# Redesigning a nanobody against a putative maltose phosphorylase domain

The target, a putative maltose phosphorylase domain protein from Mycoplasmoides gallisepticum: MNPILPKHWKELTYRFQYKNSQFKVVIKQDHFLIKTINNSHTQELIISDQKHLIDNELKRFEIKYD

The starting binder, a 116-residue nanobody: EVQLQASGGGLVQAGGSLRLSCAASRSLSYFVFMGWYRQAPGKQRELVASINYADIKIYPDSVKGRFAISRDNAENTVYLQMNSLKPEDTAVYYCNTLDYRGREFWGQGTQVTVSS

Here is the predicted structure of the unmutated complex.
Amino acid sequence: MNPILPKHWKELTYRFQYKNSQFKVVIKQDHFLIKTINNSHTQELIISDQKHLIDNELKRFEIKYD
Amino acid sequence: EVQLQASGGGLVQAGGSLRLSCAASRSLSYFVFMGWYRQAPGKQRELVASINYADIKIYPDSVKGRFAISRDNAENTVYLQMNSLKPEDTAVYYCNTLDYRGREFWGQGTQVTVSS
């Protein structure tokens, strides 16, 4: 729950490293997108307790508040 | 300016547990992303856990089932519970945050040493 986040931001970009792969994350208010970059290898990440293969194609994840 | 203070590292035997804490100087609700990274000597800093503003958690497969990230908004603190520690988990652990304006902040490292 994020009751205080200002409404004017639209997207932010973040990068991280894991093993021999670099990742780009685009964070938006209702979803995020993630892919590998710089021709790095496909990797398995655990997102919301589920395994996902992340490659160089953007993969979309919805953001839902319970 | 945001200050992050990481603590909780130490020396532990393989199979043991540690909990790292990252206390922020402002409300966690201002961050869109909070993460824990580690860097062993001669290696690149790599992600071990992250949690976003919507409580979506990301872990690499190397720590699956052993590490758990959480946050306490009342204490402005992010935690990393590390269980079933292995010698390869030995590293300096850093917390970081990304605020809603895209600014990144890093804490000082805390050393975790896992003996065999």

The site lay mostly on the target's strands. The nanobody's framework met target Tyr14 and Phe16 through Lys19. Its second binding loop, CDR2, paired backbones with target Ile46 and Ser48 and covered a hydrophobic patch of Ile27, Phe32 and Ile63. CDR1 and CDR3 reached toward the target's N-terminal stretch. Numbering here is sequential along each chain, not an antibody scheme.

All structures and outcomes were computed, and none was measured. At each step, a script changed the best design so far, called the parent.

## Step 1: asparagine 52 to histidine, aspartate 99 to glutamine, tyrosine 100 to isoleucine, glutamate 104 to leucine

Binder Tyr100 rested on target Pro6 and His8, while the other three residues made only glancing contacts. The variant underperformed the parent in the prediction. His52 met target Ile63 and Ile100 met Pro6 and Trp9, but binder Val32 and Tyr53 both lost Trp9, which may have outweighed those gains.

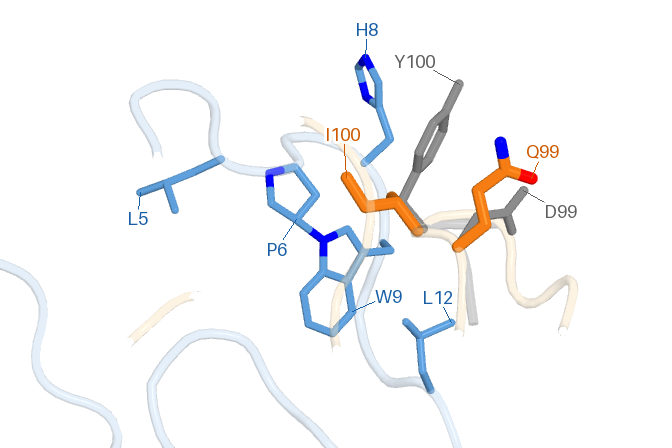
Tyrosine 100 to isoleucine and aspartate 99 to glutamine near target Pro6, His8 and Trp9, with old side chains gray, new ones orange and target residues blue. Each close-up shows one of several predicted models, with close polar atoms joined by dashes; some don't hold up in repeat predictions, and the text doesn't count them.

## Step 2: arginine 101 to aspartate

Arg101, in CDR3, only grazed target Leu12. Predicted affinity went down. Asp101 brushed target His8 and Leu12, while binder Val32 and Tyr53 lost some packing, so reversing the charge may have acted indirectly.

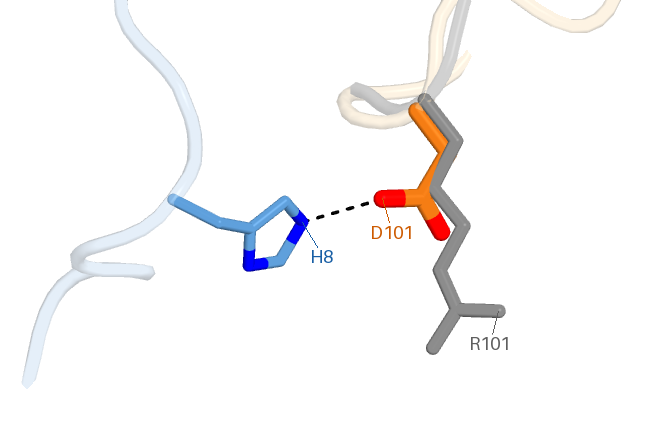
Arginine 101 to aspartate beside target His8.

## Step 3: asparagine 52 to isoleucine, glutamate 104 to glutamine

Binder Asn52 hardly reached target Phe32 and Ile63, and binder Glu104 skimmed Tyr14. Binding was computed to be tighter, and both changes were carried forward.

Ile52 settled against target Ile27 and Phe32, and Gln104 against Tyr14. Replacing a polar amide with a hydrocarbon plausibly suited the hydrophobic patch, though neither change was tested alone.

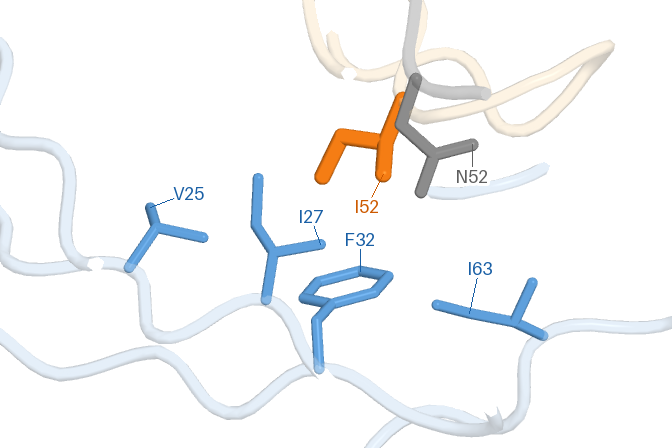
Asparagine 52 to isoleucine among target Val25, Ile27, Phe32 and Ile63.

## Step 4: valine 32, phenylalanine 33 and alanine 54 to leucine, tyrosine 100 to isoleucine

Binder Val32 touched target Pro3, Phe33 touched Tyr14, Ala54 met Met1 and Asn2, and Tyr100 covered Leu5, Pro6 and Trp9. The model suggested a less potent binder.

Leu32 and Leu33 both met target Tyr14, Leu54 moved to Ile63, and Ile100 stayed along the N-terminal stretch. Lost hydrogen bonds to target Asn2, Trp9 and Tyr14 may explain the decline.

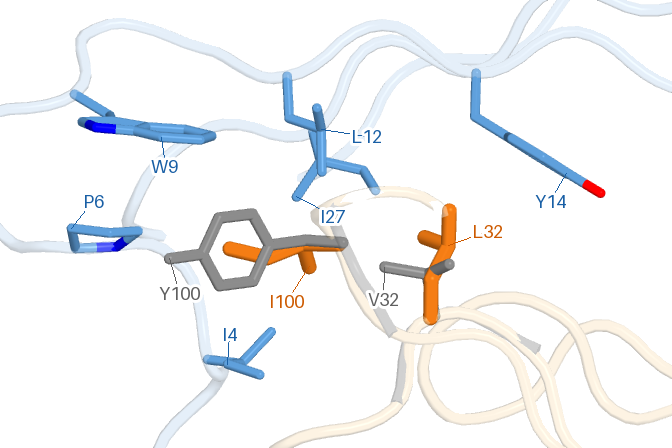
Tyrosine 100 to isoleucine and valine 32 to leucine near target Trp9, Leu12 and Tyr14, with the old binder laid onto the new pose.

## Step 5: phenylalanine 33 to leucine

Phe33, in CDR1, lay against target Tyr14. Made alone, this change was predicted to outperform the parent, and it was kept.

Leu33 held the same contact, and neighboring Val32 gained target Leu12 and Ile27. A smaller side chain may have let the loop sit closer. The same change had been part of the losing set in step 4, showing how a group can hide a useful member.

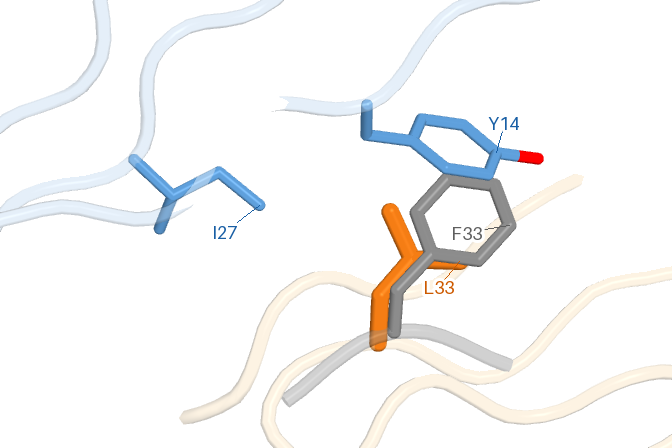
Phenylalanine 33 to leucine beside target Tyr14 and Ile27.

## Step 6: tyrosine 53 to phenylalanine, glycine 102 to isoleucine

Binder Tyr53 touched target Pro3, Trp9, Ile63 and Tyr65 and hydrogen-bonded to the Gln29 backbone, while binder Gly102 grazed Leu12. Predicted affinity fell sharply.

Phe53 kept much of the packing without the hydrogen bond, and Ile102 leaned on target Leu12. Either the missing hydroxyl or a stiffer CDR3 could have been responsible.

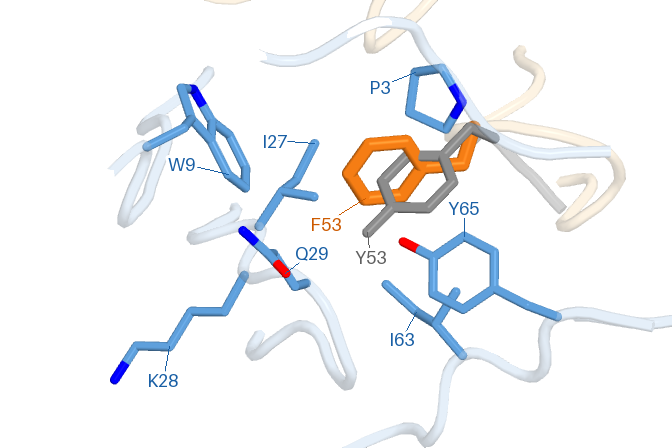
Tyrosine 53 to phenylalanine among target Trp9, Gln29, Ile63 and Tyr65.

## Step 7: isoleucine 52 to tyrosine, tyrosine 59 to tryptophan

Binder Ile52 sat on target Phe32, and Tyr59 held target Ile46 through both backbone and side chain. Computed binding was far weaker.

Tyr52 shifted to target Ile27, and Trp59 retained Ile46. Binder Asp61 lost its salt bridge to target Lys19 and hydrogen bonds to Tyr18 and Glu44, a likely cost.

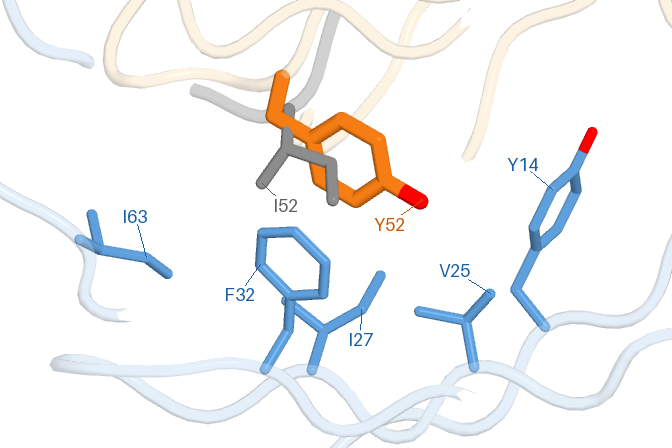
Isoleucine 52 to tyrosine among target Ile27, Phe32 and Ile63.

## Step 8: tyrosine 100 to phenylalanine

Binder Tyr100 lay on target Leu5 and Pro6. Removing its hydroxyl was expected to make the binder much less potent.

Phe100 spread across target Pro3 through Pro6 and Leu12, but binder Tyr37 lost packing with Tyr14, as did binder Leu98 with Leu12. The greasier ring may have gained its contacts at the expense of others on the strand.

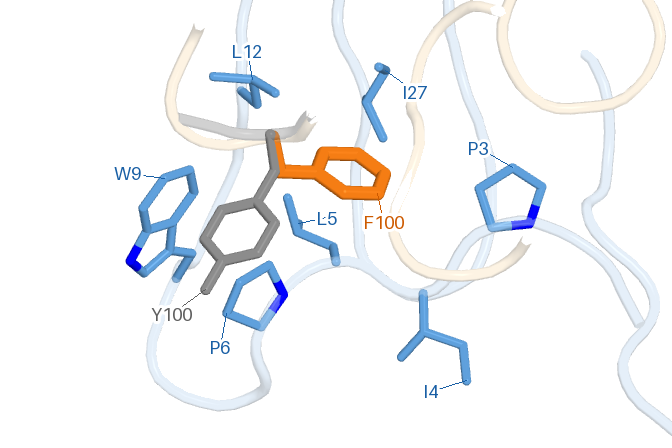
Tyrosine 100 to phenylalanine near target Pro3 through Pro6 and Leu12, with the old binder laid onto the new pose.

## Step 9: valine 32 to methionine, isoleucine 52 to leucine, lysine 57 to tryptophan, tyrosine 59 to valine

Binder Val32 touched target Leu12 and Ile27, and Ile52 touched Phe32. Lys57 and Tyr59 paired backbones with target Ser48 and Ile46. The variant fell far behind the parent in the prediction.

Met32 reached target Pro3 and Trp9, Leu52 kept Phe32, and Trp57 added Asp49. The backbone pairing survived, but the short Val59 no longer covered target Ile46, one possible cause.

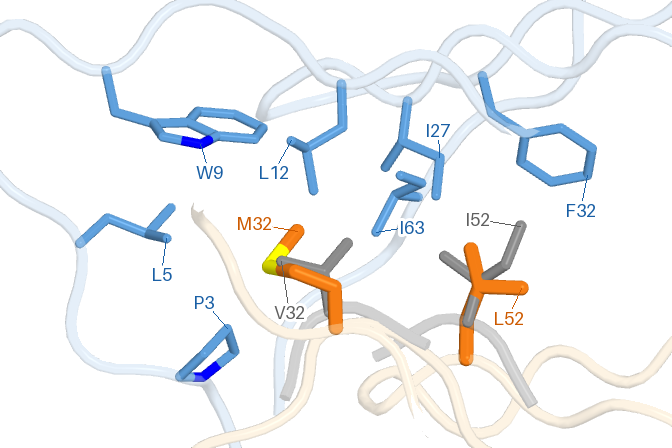
Valine 32 to methionine and isoleucine 52 to leucine near target Trp9, Leu12 and Phe32.

## Step 10: valine 32 to tyrosine, tyrosine 53 to glutamate, leucine 98 to isoleucine, arginine 101 to leucine

Binder Val32, Leu98 and, faintly, Arg101 shared target Leu12, while Tyr53 spanned target Pro3, Trp9, Ile63 and Tyr65. Predicted affinity dropped.

Tyr32 kept valine's partners. Glu53 hydrogen-bonded to target Tyr65 but left Pro3 and Trp9, and neither Ile98 nor Leu101 held target Leu12. Reduced hydrophobic cover may have contributed.

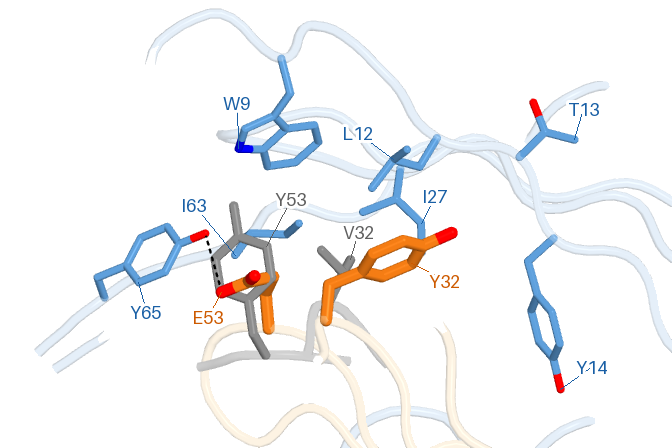
Tyrosine 53 to glutamate and valine 32 to tyrosine near target Leu12, Ile27, Ile63 and Tyr65.

## Step 11: tyrosine 30 to serine

Tyr30, in CDR1, just brushed target Leu5. Computed binding was about the same, so the parent stayed. Ser30 made no lasting contact, suggesting that the ring had contributed little.

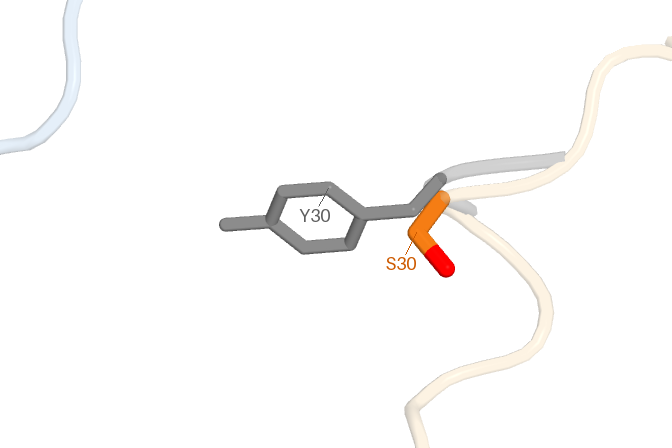
Tyrosine 30 to serine, with no target residue close enough to draw.

## Step 12: tyrosine 100 to serine, glycine 102 to asparagine

Binder Tyr100 covered target Leu5 and Pro6, and Gly102 lightly met target Leu12. The modelled binder looked about equally potent and was not adopted.

Ser100 met target Trp9, and Asn102 met Leu12. A ring at binder position 100 was apparently dispensable, at least alongside Asn102.

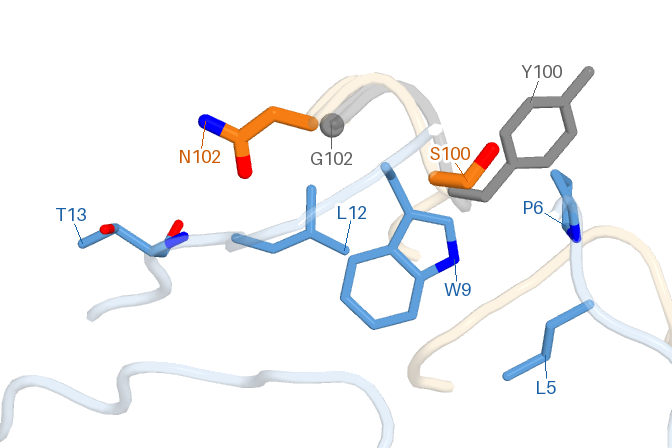
Tyrosine 100 to serine and glycine 102 to asparagine near target Pro6, Trp9 and Leu12.

## Step 13: tyrosine 59 to histidine, tyrosine 100 to phenylalanine

Binder Tyr59 lay along target Ile46, and Tyr100 along Leu5 and Pro6. The pair was predicted to underperform the parent.

His59 kept target Ile46, while Phe100 held only Pro6. Binder Asp61 lost the same polar links as in step 7, but Phe100 had already been harmful alone, so the histidine need not have been the cause.

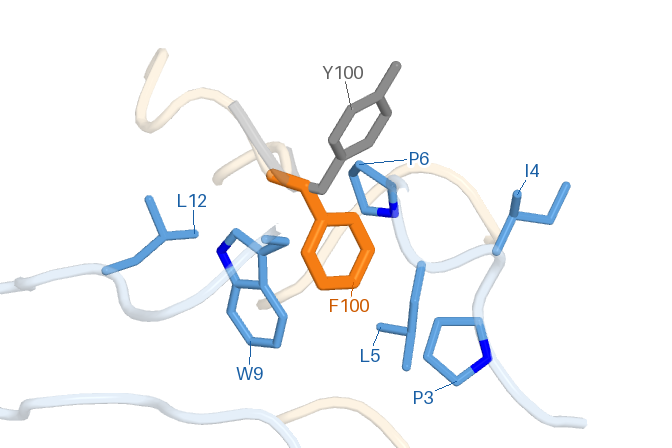
Tyrosine 100 to phenylalanine near target Leu5, Pro6 and Trp9.

## Step 14: tyrosine 53 to threonine

Binder Tyr53 linked target Pro3, Trp9, Gln29, Ile63 and Tyr65. Predicted affinity stayed roughly level, and the parent remained.

Thr53 kept target Ile63 and Tyr65, hydrogen-bonding to the latter. That new bond may have offset the lost reach.

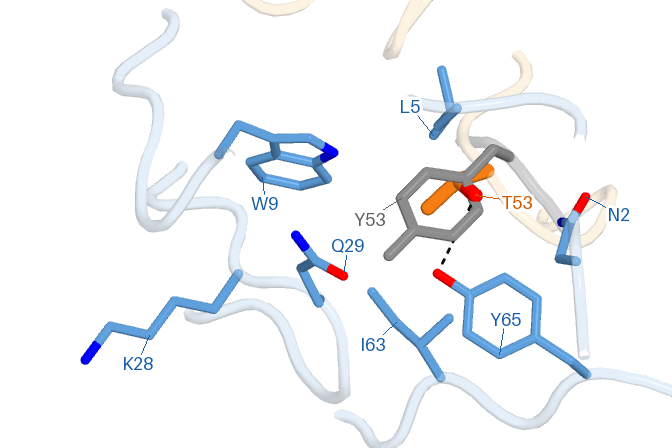
Tyrosine 53 to threonine among target Trp9, Gln29, Ile63 and Tyr65.

## Step 15: tyrosine 30 to serine, leucine 33 to valine, isoleucine 52 to phenylalanine, aspartate 55 to glycine

Binder Leu33 touched target Tyr14 and Ile52 touched Phe32, whereas binder Tyr30 and Asp55 had little or no contact. Computed binding tightened, and this variant became the parent.

Phe52 bridged target Ile27, Phe32 and Ile63. Val33 kept target Tyr14, although binder Tyr37 lost it, and Ser30 and Gly55 made no steady contact. A broad, nonpolar ring filling the patch is a plausible explanation, but the four changes were not separated.

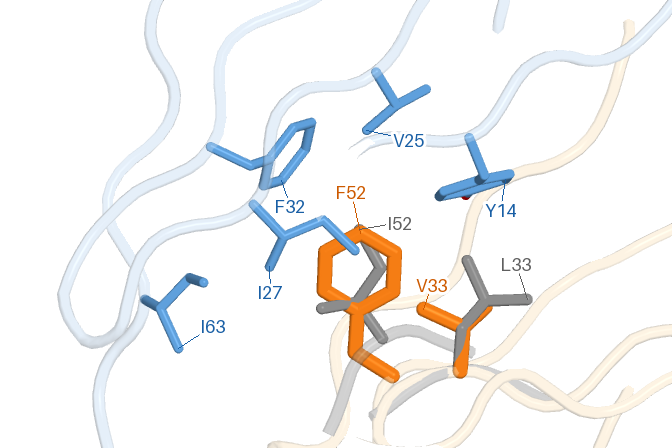
Isoleucine 52 to phenylalanine and leucine 33 to valine near target Tyr14, Ile27, Phe32 and Ile63.

## Step 16: phenylalanine 52 to tyrosine, tyrosine 59 to leucine, leucine 98 to glycine, arginine 101 to proline

Binder Phe52 covered the hydrophobic patch, Tyr59 met target Ile46, Leu98 met Tyr14, and Arg101 skimmed Leu12. The prediction pointed to a less potent binder.

Tyr52 traded target Phe32 and Ile63 for Val25, perhaps because its hydroxyl suited the patch poorly. Leu59 kept only its backbone bond, and Gly98 and Pro101 made faint contact, so several losses probably added up.

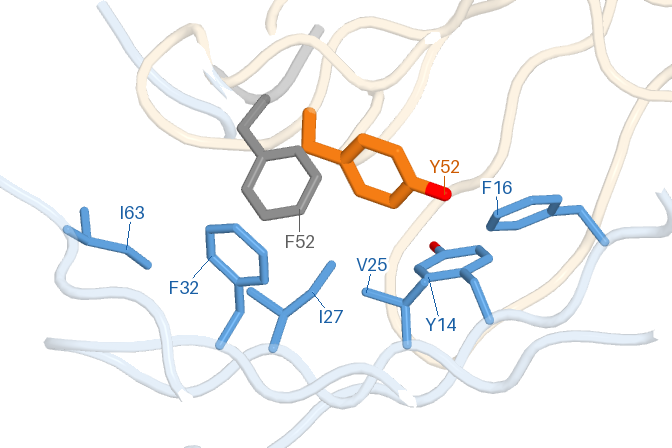
Phenylalanine 52 to tyrosine among target Val25, Ile27, Phe32 and Ile63.

## Step 17: phenylalanine 52 to isoleucine, isoleucine 58 to tryptophan

Binder Phe52 spanned the patch, and nearby Ile58 sat against target Phe32 and Ile47. Predicted affinity dropped steeply.

Ile52 did not reach target Ile27, while Trp58 added target Val25. Since earlier parents had carried Ile52, crowding by the tryptophan is a reasonable suspicion, though losing the Phe52 ring may also have mattered.

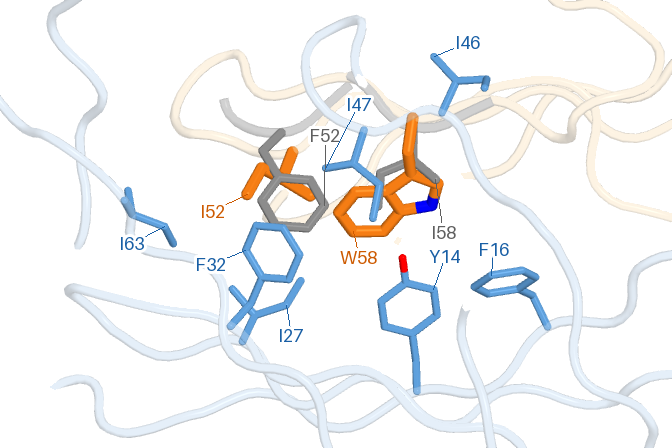
Isoleucine 58 to tryptophan and phenylalanine 52 to isoleucine near target Ile27, Phe32 and Ile47.

## Step 18: lysine 57 to histidine, isoleucine 58 to leucine, leucine 98 to methionine, tyrosine 100 to tryptophan

Binder Lys57 paired with target Ser48, Ile58 touched Phe32 and Ile47, Leu98 touched Tyr14, and Tyr100 touched Pro6. Binding was computed to be weaker.

His57 kept the pairing, Met98 added target Leu12, and Trp100 moved to target Leu5 and Trp9. Leu58 lost target Phe32, hinting that isoleucine's shape mattered, but the contacts gave no clear explanation.

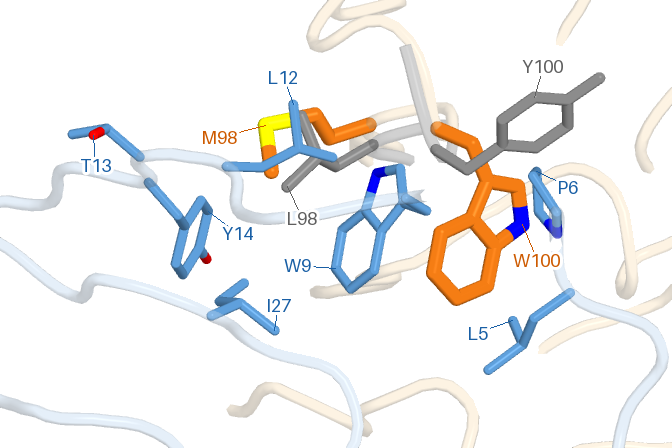
Tyrosine 100 to tryptophan and leucine 98 to methionine near target Leu5, Trp9, Leu12 and Tyr14.

## Step 19: serine 29 to aspartate

Ser29, in CDR1, had no stable partner on the target. The variant was expected to be about as potent as the parent, which was retained. Asp29 only brushed target Ile4 and Leu5, probably too lightly for its charge to matter.

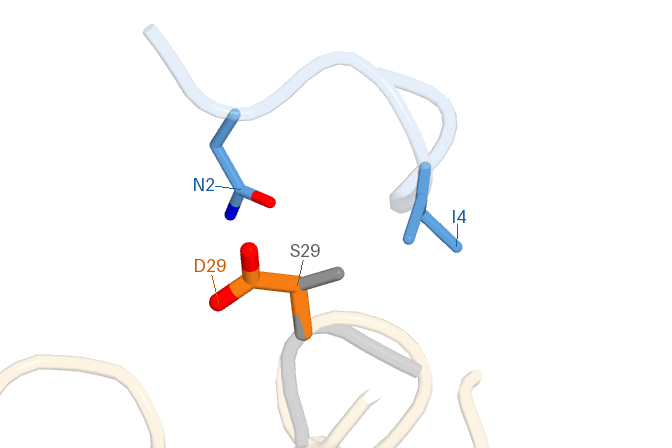
Serine 29 to aspartate near target Asn2 and Ile4.

## The final design

The best design came from step 15: EVQLQASGGGLVQAGGSLRLSCAASRSLSSFVVMGWYRQAPGKQRELVASIFYAGIKIYPDSVKGRFAISRDNAENTVYLQMNSLKPEDTAVYYCNTLDYRGRQFWGQGTQVTVSS

It differed from the start at Ser30, Val33, Phe52, Gly55 and Gln104. Its predicted binding was far better, and its interface was modelled with confidence.

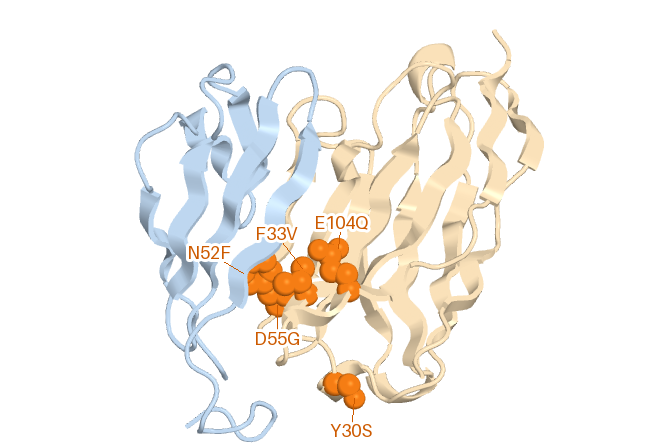
The final complex, with the target pale blue, the binder pale orange and side chains that differ from the start as orange spheres.

## What this target wants from a binder

The predictions favored nonpolar cover for target Ile27, Phe32 and Ile63, best supplied by binder Phe52 alongside Ile56 and Ile58. Against target Tyr14, they favored a modest aliphatic side chain at binder position 33.

They also favored keeping the backbone pairing of binder Lys57 and Tyr59, with the tyrosine ring on target Ile46. Framework residues Tyr37, Gln44, Glu46, Leu47 and Asp61 held target Phe16 through Lys19, and every variant that lost the Asp61 hydrogen bond to target Tyr18 fared worse.

Binder positions 29 and 30 were tolerant, and position 53 accepted threonine. The clearest changes to avoid were tyrosine 100 to phenylalanine and arginine 101 to aspartate, each unfavorable alone. Tyrosine at 52 and replacements at 58 or 59 also appeared only in losing variants, though always with other changes.